Swapping side chains on a minibinder for photoactive yellow protein

The target was photoactive yellow protein from Myxococcales, possibly a single domain of it: MRHGILEAESLTEDRLGQLSPEEFDALPFGAIKLDAEGRVLIYNAAESAFSRRKPVSVLGRRFFEEVAPCTNVASFRGRFDTLVERGHGTESFDFQFRFRWGTRNVRIRLMVLGDGSRWVFVTAVLTALIPLGEG

The starting design was a 93-residue minibinder: NEAVDALESKVAKYRKELRNVVDMVDAEKISPRQYRKIYYFFELFSRAEDRLRKIKRSGSDSGEEFKKVEREFNKKAPSIFLNKLELIKLINQ

In silico complex, binder last:
């Protein structure tokens, strides 16, 4: 399944709706789904490894207030809230997570879909430099 | 509407109870199968809350959408009790 989904920008609404929990865990980037109150519904294995948080410990918790308070700023949450107010859209930007074990540069893709689903995709900067598998 | 508010309160109560139990279990002891059950319940809670909010926002009192939400929640939610008991056993081991 790696073949068709190497970057978050390749992930379509239809494909998102078809992914199993196992397929979410196989994505090479972090994938987080939020409910209407900003509570975590999906927190895949890549995001779990990146943030060193077990998915079960963040399920149902408020993302911006509890799980990742560094994102509760205009440059992240402000962009997210704008997409939510518009009811749809995507936006990508660079961001820096500050963890106790160090600072990590990422590319963020926010996605608010027409069905109301809300997504945060997190790609480590170095992932874009890794070549596709060699034949 | 009182019926919508009552169901919202019931969903919130179930969410709080499950969260409390999950918070007491060492995350390393939760199996992939147990994780999927916990995920399923949090999704059930959020889906019910979302649909109830849309009913309240629309001002529509068709009753049919509310009954669908209520039936789905009441059909699926009782199994949460059994799954909470499984998790509680992990805490006591």
């Amino acid at each position: 399944m790696r073949h068709g989904i190497l970057e978050a920008e390749s992930l379509t609404e239809d494909r998102l709706g078809q992914l199993s929990p196992e397929e979410f865990d196989a994505l090479p980037f972090g994938a987080i789904k939020l409910d209407a109150e900003g509570r975590v519904l999906i927190y895949n294995a890549a995001e779990s490894a990146f943030s060193r948080r077990k998915p079960v410990s963040v399920l149902g918790r408020r993302f911006f207030e509890e799980v990742a308070p560094c994102t509760n700023v205009a440059s992240f949450r402000g962009r997210f809230d704008t997409l939510v107010e518009r009811g749809h859209g995507t936006e990508s930007f660079d961001f820096q997570f500050r963890f106790r074990w160090g600072t990590r540069n990422v590319r963020i893709r926010l996605m608010v879909l027409g069905d109301g689903s809300r997504w945060v995709f997190v790609t480590a900067v170095l992932t874009a430099l890794i070549p596709l598998g060699e034949g | 509407n009182e019926a919508v508010d009552a169901l919202e309160s019931k969903v919130a109560k179930y969410r709080k109870e499950l969260r409390n139990v999950v918070d007491m279990v060492d995350a390393e002891k939760i199996s992939p199968r147990q994780y999927r059950k916990i995920y399923y319940f949090f999704e059930l809670f959020s889906r019910a809350e979302d649909r109830l909010r849309k009913i309240k926002r629309s001002g529509s009192d068709s009753g049919e959408e509310f009954k669908k939400v209520e039936r789905e929640f009441n059909k699926k939610a009782p199994s949460i009790f059994l799954n909470k008991l499984e998790l509680i056993k992990l805490i006591n081991q």

The site combined nonpolar and charged surfaces. The target's Leu41, Ile42, Pro55, Val56, Leu59 and Gly60 offered places to pack, while its acidic Glu22 and Asp35 and basic Arg39, Lys54 and Arg61 offered partners for salt bridges. The binder met them with its first two helices and the loop between them.

Nothing was measured in a lab: both the structures and the outcomes were computed. Each trial made one or more swaps in the reference, meaning the best design so far, and only an improvement replaced it.

Trial 1 made the swap E28D, and the predicted binding outlook was neutral. Glu28, in the binder's loop, formed a salt bridge with the target's Lys54. Aspartate carries the same charge on a side chain one carbon shorter, and it still reached the lysine. The starting design remained the reference.

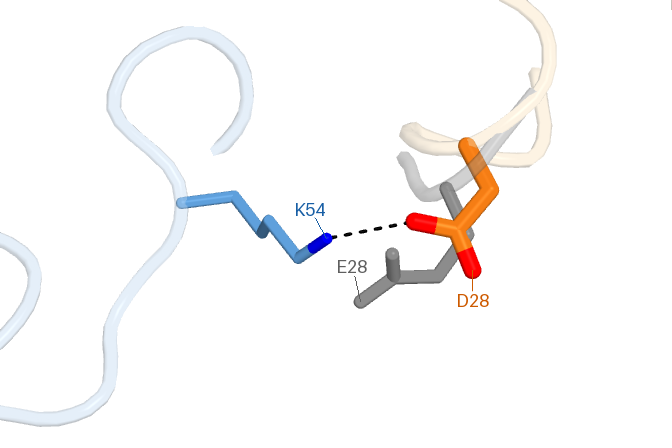
E28D beside the target's Lys54, with the old side chain in gray, the new one in orange and the target in blue. Each close-up shows one of several predicted models, with close polar atoms joined by dashes; the description keeps to bonds found in a majority of the models.

In trial 2, L44Q made the binder less sticky toward the target in the prediction. Neither leucine nor glutamine at this position in the second helix held a lasting contact with the target, and the binder's Val22 gained one with the target's Val56. The contacts did not explain the decline.

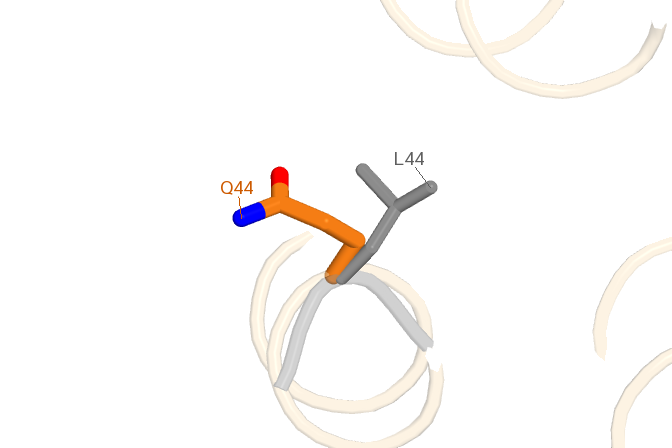
L44Q, with no target residue near enough to be drawn.

Trial 3 altered the binder by R19E, and its predicted grip loosened sharply. Arg19, in the first helix, had donated a hydrogen bond to the backbone of the target's Leu59 and rested against the target's Arg61 despite their like charges. With glutamate, the binder could not be placed reliably. An acid might look like a better neighbor for that arginine, but a charged carboxylate cannot donate the hydrogen bond, which may have mattered more.

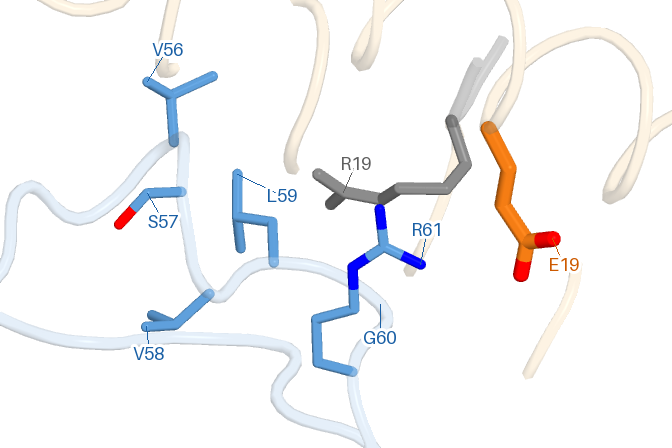
R19E beside the target's stretch from Val56 to Arg61.

Once D26E and A27E were introduced in trial 4, the modelled interaction weakened. In the binder's loop, position 26 made no regular target contact before or after, and Glu27 lay against the target's Lys54 as alanine had. The binder's Glu28, however, lost its bridge to that lysine, perhaps disturbed by its new neighbors. Added contacts from the binder's Val22 and Glu43 to the target's Val56 and Lys33 did not compensate.

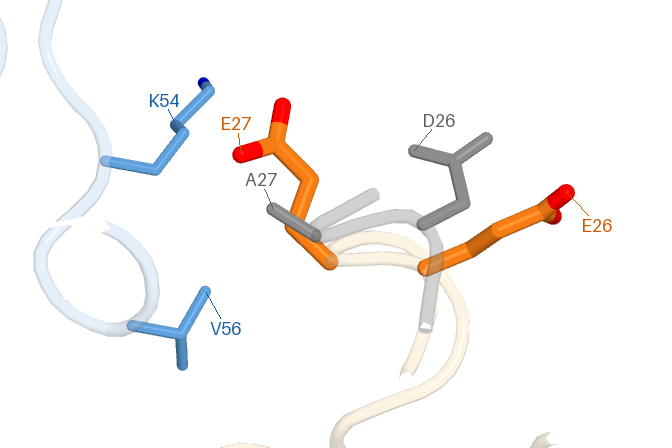
D26E and A27E near the target's Lys54 and Val56.

With R19V and I38E in place for trial 5, the binder was expected to bind far worse. No dependable arrangement of the complex emerged. Valine could not supply the hydrogen bond made by the binder's Arg19, and Glu38 put a charge where isoleucine had grazed the target's nonpolar Val56 and Leu59. Either swap, or both, could have been responsible.

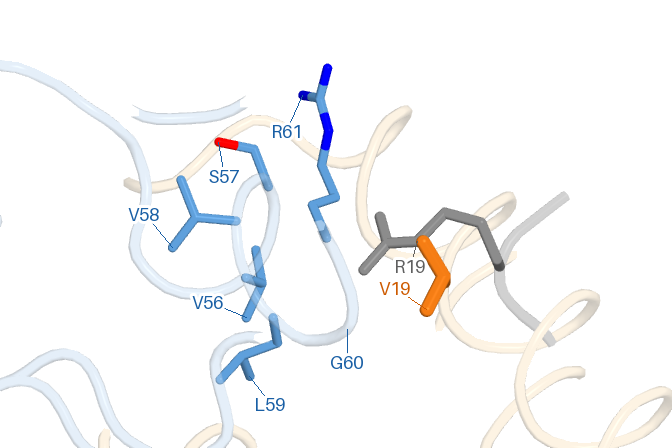
R19V beside the target's residues Val56 through Arg61.

The complex bearing S9A and E28D, in trial 6, was predicted to be about as tight as the reference. Position 9 in the binder's first helix had no consistent target contact as serine or alanine, and Asp28 again paired with the target's Lys54. Neither swap was kept.

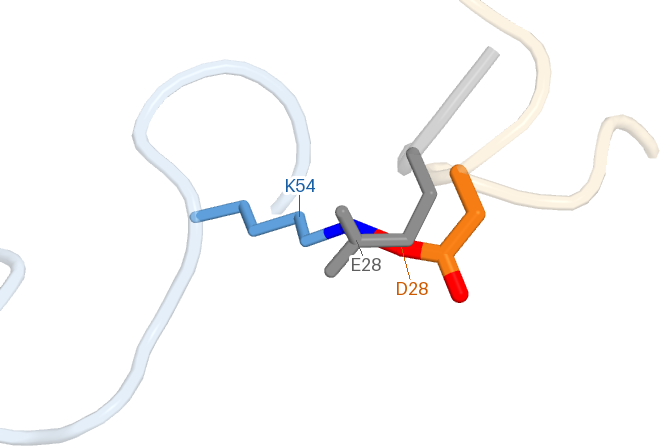
E28D with the target's Lys54.

For E28Q, in trial 7, the computed binding outlook was negative. Glutamine is close to glutamate in size but uncharged, and it no longer engaged the target's Lys54. Elsewhere, the binder's Ile38 settled against the target's Leu59 and its Glu43 paired with the target's Lys33, without making up the difference. Set beside the tolerated aspartate, this suggested that charge mattered more than length at position 28.

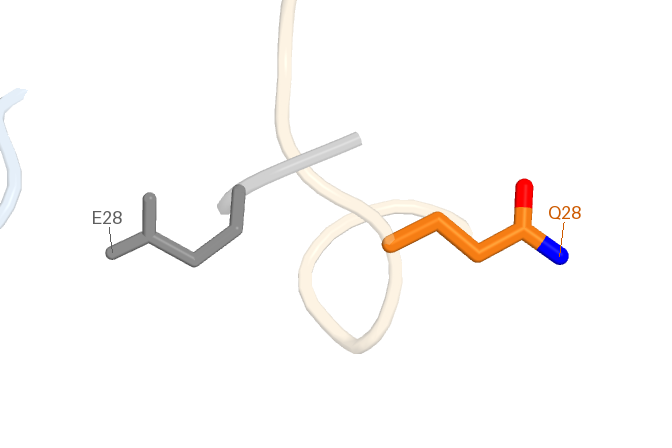
E28Q, with the old binder laid onto the new pose and no target residue near enough to be drawn.

In trial 8, R19Q left the modelled binder about as sticky as before. Gln19 kept the hydrogen bond to the backbone of the target's Leu59 and leaned on the neighboring Gly60 instead of Arg61. The binder's Ile38 and Glu43 gained the same contacts as in trial 7. Position 19 therefore seemed to need a hydrogen bond donor more than a positive charge. The reference kept its arginine.

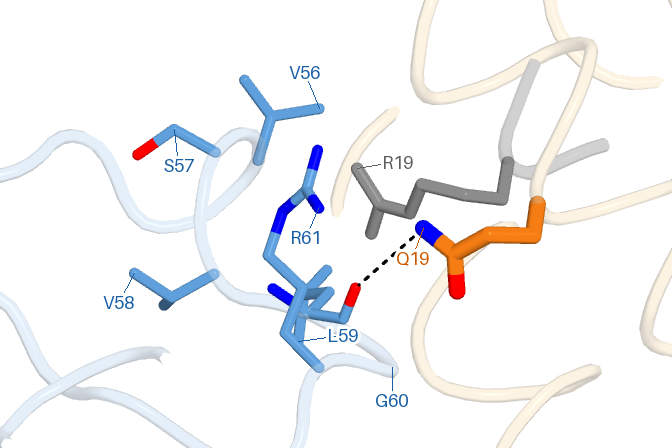
R19Q alongside the target's Val56 to Arg61, including Leu59 and Gly60.

Trial 9 changed the binder by S46G, which greatly loosened its predicted hold. Ser46, in the second helix, had hydrogen bonded to the target's Asp35 and nestled against both that residue and Leu41. The glycine variant found no convincing position on the target. Glycine lacks the hydroxyl and also tends to destabilize helices, and either effect could have contributed.

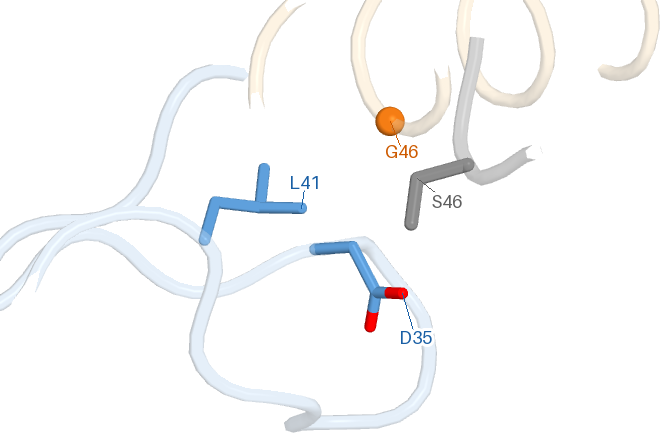
S46G with the target's Asp35 and Leu41.

When I30K and F42V went in together in trial 10, the computed interaction weakened drastically, leaving the binder's placement uncertain. Its Ile30 had touched the target's Val56, and its Phe42 had covered the target's Leu59 and Gly60. One swap brought a charge to a nonpolar contact and the other shrank a broad ring to a short branch, so the blame could not be assigned.

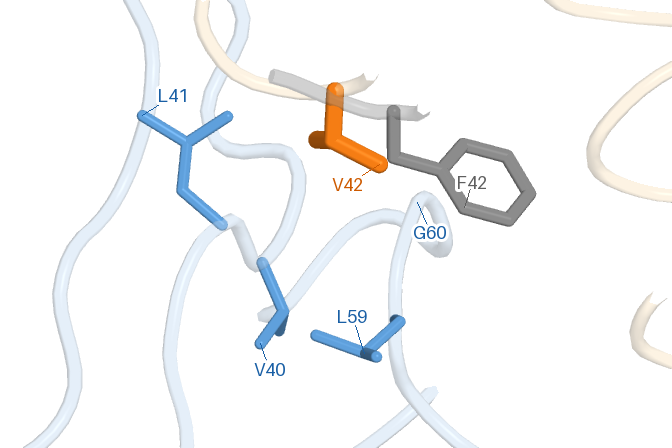
F42V among the target's Val40, Leu41, Leu59 and Gly60.

Carrying Y35W and R53Y in trial 11, the binder was predicted to bind much worse, with no trustworthy docked structure. In its second helix, Tyr35 had fitted against the target's Pro55, Val56 and Leu59, whereas Arg53 only brushed the target's Ala36. Tryptophan may have been too bulky for that fit, though its effect was not separated from that of R53Y.

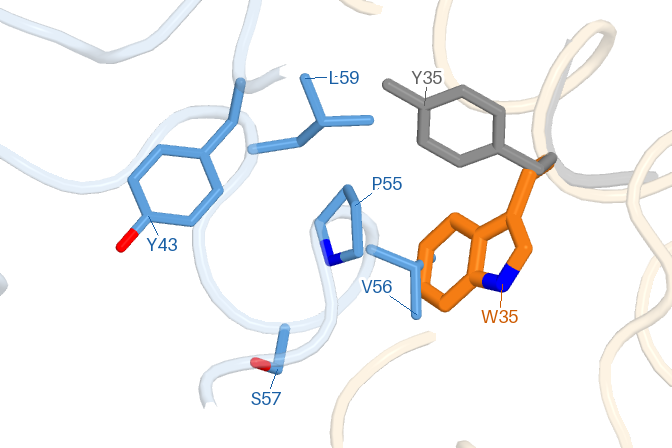
Y35W laid onto the earlier design's pose, near the target's Tyr43, Pro55, Val56, Ser57 and Leu59.

In trial 12, the complex with R15L was computed to be far looser than the reference. Arg15, in the binder's first helix, had formed a salt bridge with the target's Asp35 while lying against the target's like-charged Arg39. Leucine offers neither the charge nor the reach, which may be why no clear binding geometry remained.

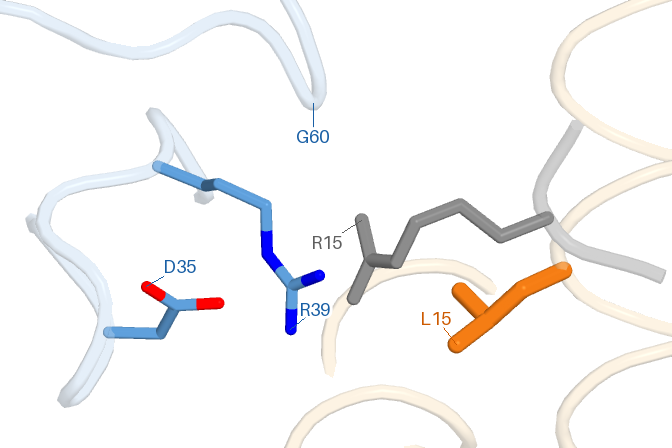
R15L with the target's Asp35, Arg39 and Gly60.

Trial 13 combined E28W and F42H, and the predicted binding outlook was unfavorable. The binder's Trp28 rested on the target's Lys54 but could not form a salt bridge. His42 still covered the target's Leu59 and Gly60, and the binder's Val22 picked up the target's Val56. The lost charge echoed E28Q, although the smaller, more polar ring at position 42 may also have cost something.

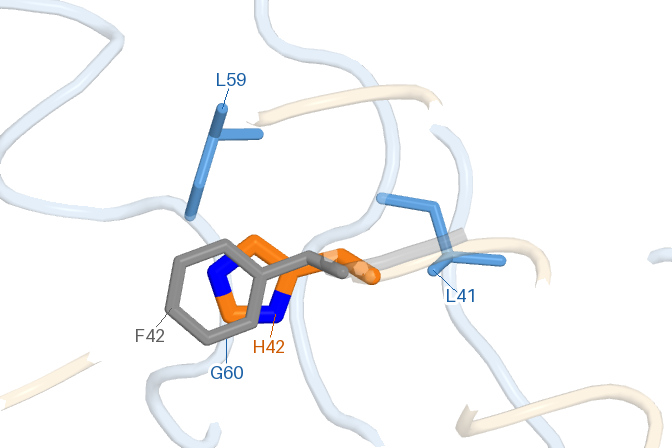
F42H with the target's Leu41, Leu59 and Gly60.

In trial 14, R15E rendered the binder far less sticky in the prediction, and its position on the target became unreliable. Glutamate might have paired with the target's Arg39, but it would also have faced the target's acidic Asp35. Together with R15L, this pointed to a preference for a long, positive side chain here.

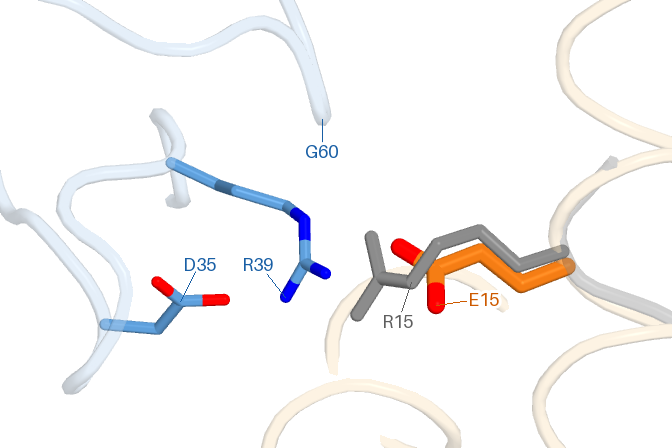
R15E laid onto the earlier design's pose, with the target's Asp35, Arg39 and Gly60.

Trial 15 altered the binder by E49G, and its predicted grip tightened. Glu49, in the second helix, had bridged to the target's Arg39 but also sat close to the target's Asp35. Glycine made no persistent contact, so relief from that repulsion may have outweighed the lost bridge.

The wider interface shifted too. The binder's Arg19 and Arg53 gained contacts with the target's Ser57 and Glu37, respectively, and its Tyr39 traded the target's Leu41 for Leu59. Its Arg15 and Arg36 lost their bridges to the target's Asp35 and Glu22, so the Asp35 pairing was probably not the whole value of Arg15. This variant became the reference.

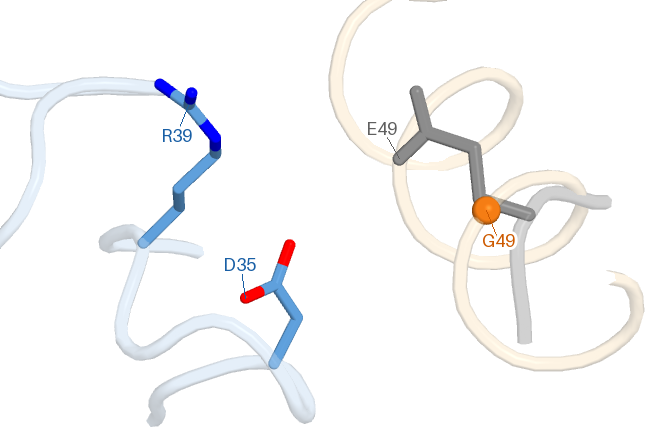
E49G with the target's Asp35 and Arg39.

Once F42A was introduced into the new reference in trial 16, the modelled interaction weakened severely, and no credible complex emerged. Alanine's methyl group could hardly replace a ring spread over the target's Leu59 and Gly60. Because this swap came alone, it gave the clearest evidence that the binder relied on Phe42.

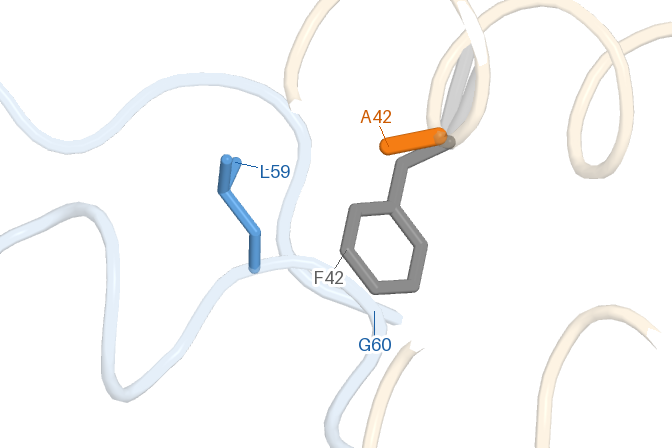
F42A laid onto the earlier design's pose, with the target's Leu59 and Gly60.

With A27D and I38R in trial 17, the binder was expected to bind far more weakly and could not be positioned with confidence. In the reference, its Ala27 lay against the target's Lys54 and its Ile38 against the target's Val56. Both swaps put charges where nonpolar side chains had packed. As in trial 5, a charge at position 38 was suspect but was not tested alone.

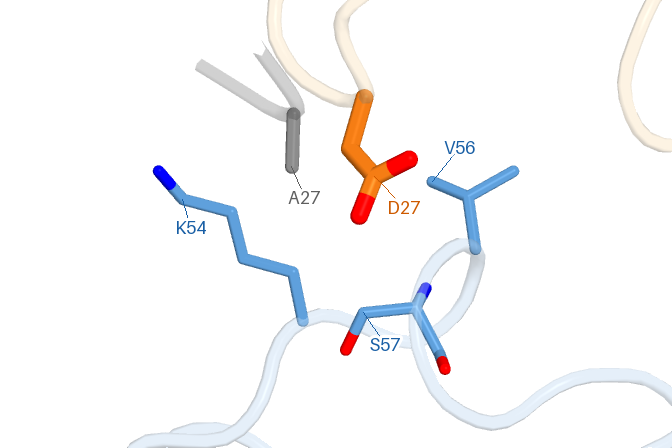
A27D near the target's Lys54, Val56 and Ser57.

The complex bearing Y39Q and N74Q, in trial 18, was predicted to be tighter than the reference. Where the binder's Tyr39 had leaned on the target's Leu59, Gln39 hydrogen bonded to the backbone of the target's Leu41. The binder's Arg15 also gained a salt bridge with the target's Glu37, and its Arg36 met the target's Pro21. Position 74, in the third helix, had no stable target contact in either form. That made the new hydrogen bond a tempting explanation, but neither swap was isolated. Both were carried forward.

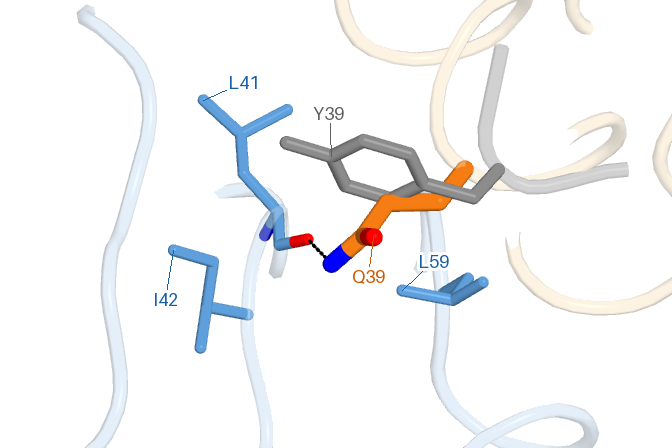
Y39Q with the target's Leu41, Ile42 and Leu59.

The best design overall carried E49G, Y39Q and N74Q, had a confidently modelled interface, and was predicted to bind far better than the start: NEAVDALESKVAKYRKELRNVVDMVDAEKISPRQYRKIQYFFELFSRAGDRLRKIKRSGSDSGEEFKKVEREFQKKAPSIFLNKLELIKLINQ

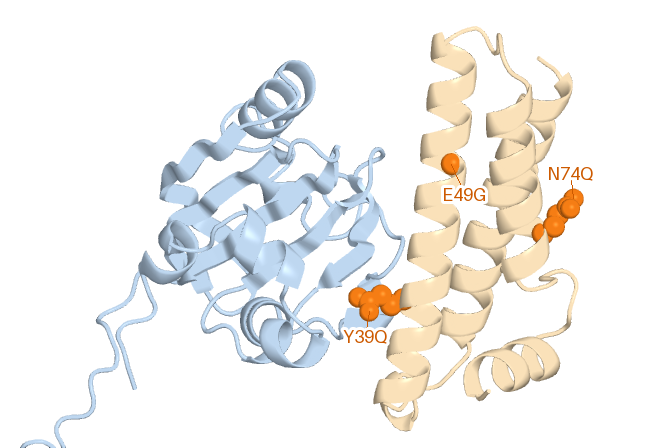
The whole final complex, with the target in pale blue, the binder in pale orange and the side chains that differ from the start as orange spheres.

For this target, the predictions favored a binder that covered the nonpolar surface around Pro55, Val56, Leu59 and Gly60. A large ring at binder position 42 had the most direct support. The binder's Tyr35 and Ile30 shared that surface, though they were changed only in paired swaps.

Around that core, the predictions favored specific polar partners on the binder: a donor such as arginine or glutamine at 19 for the target's Leu59 backbone, an acid at 28 for its Lys54, serine at 46 for its Asp35, and arginine at 15 near its Asp35 and Glu37. They also favored glycine over glutamate at binder position 49, and glutamine at 39 when it came with N74Q. They argued against an acid at 15 or 19, leucine at 15, losing the charge at 28, stripping the side chain at 42 or 46, and replacing Leu44 with glutamine. More tentatively, they argued against charges at 30 and 38, where the binder faced the target's nonpolar patch.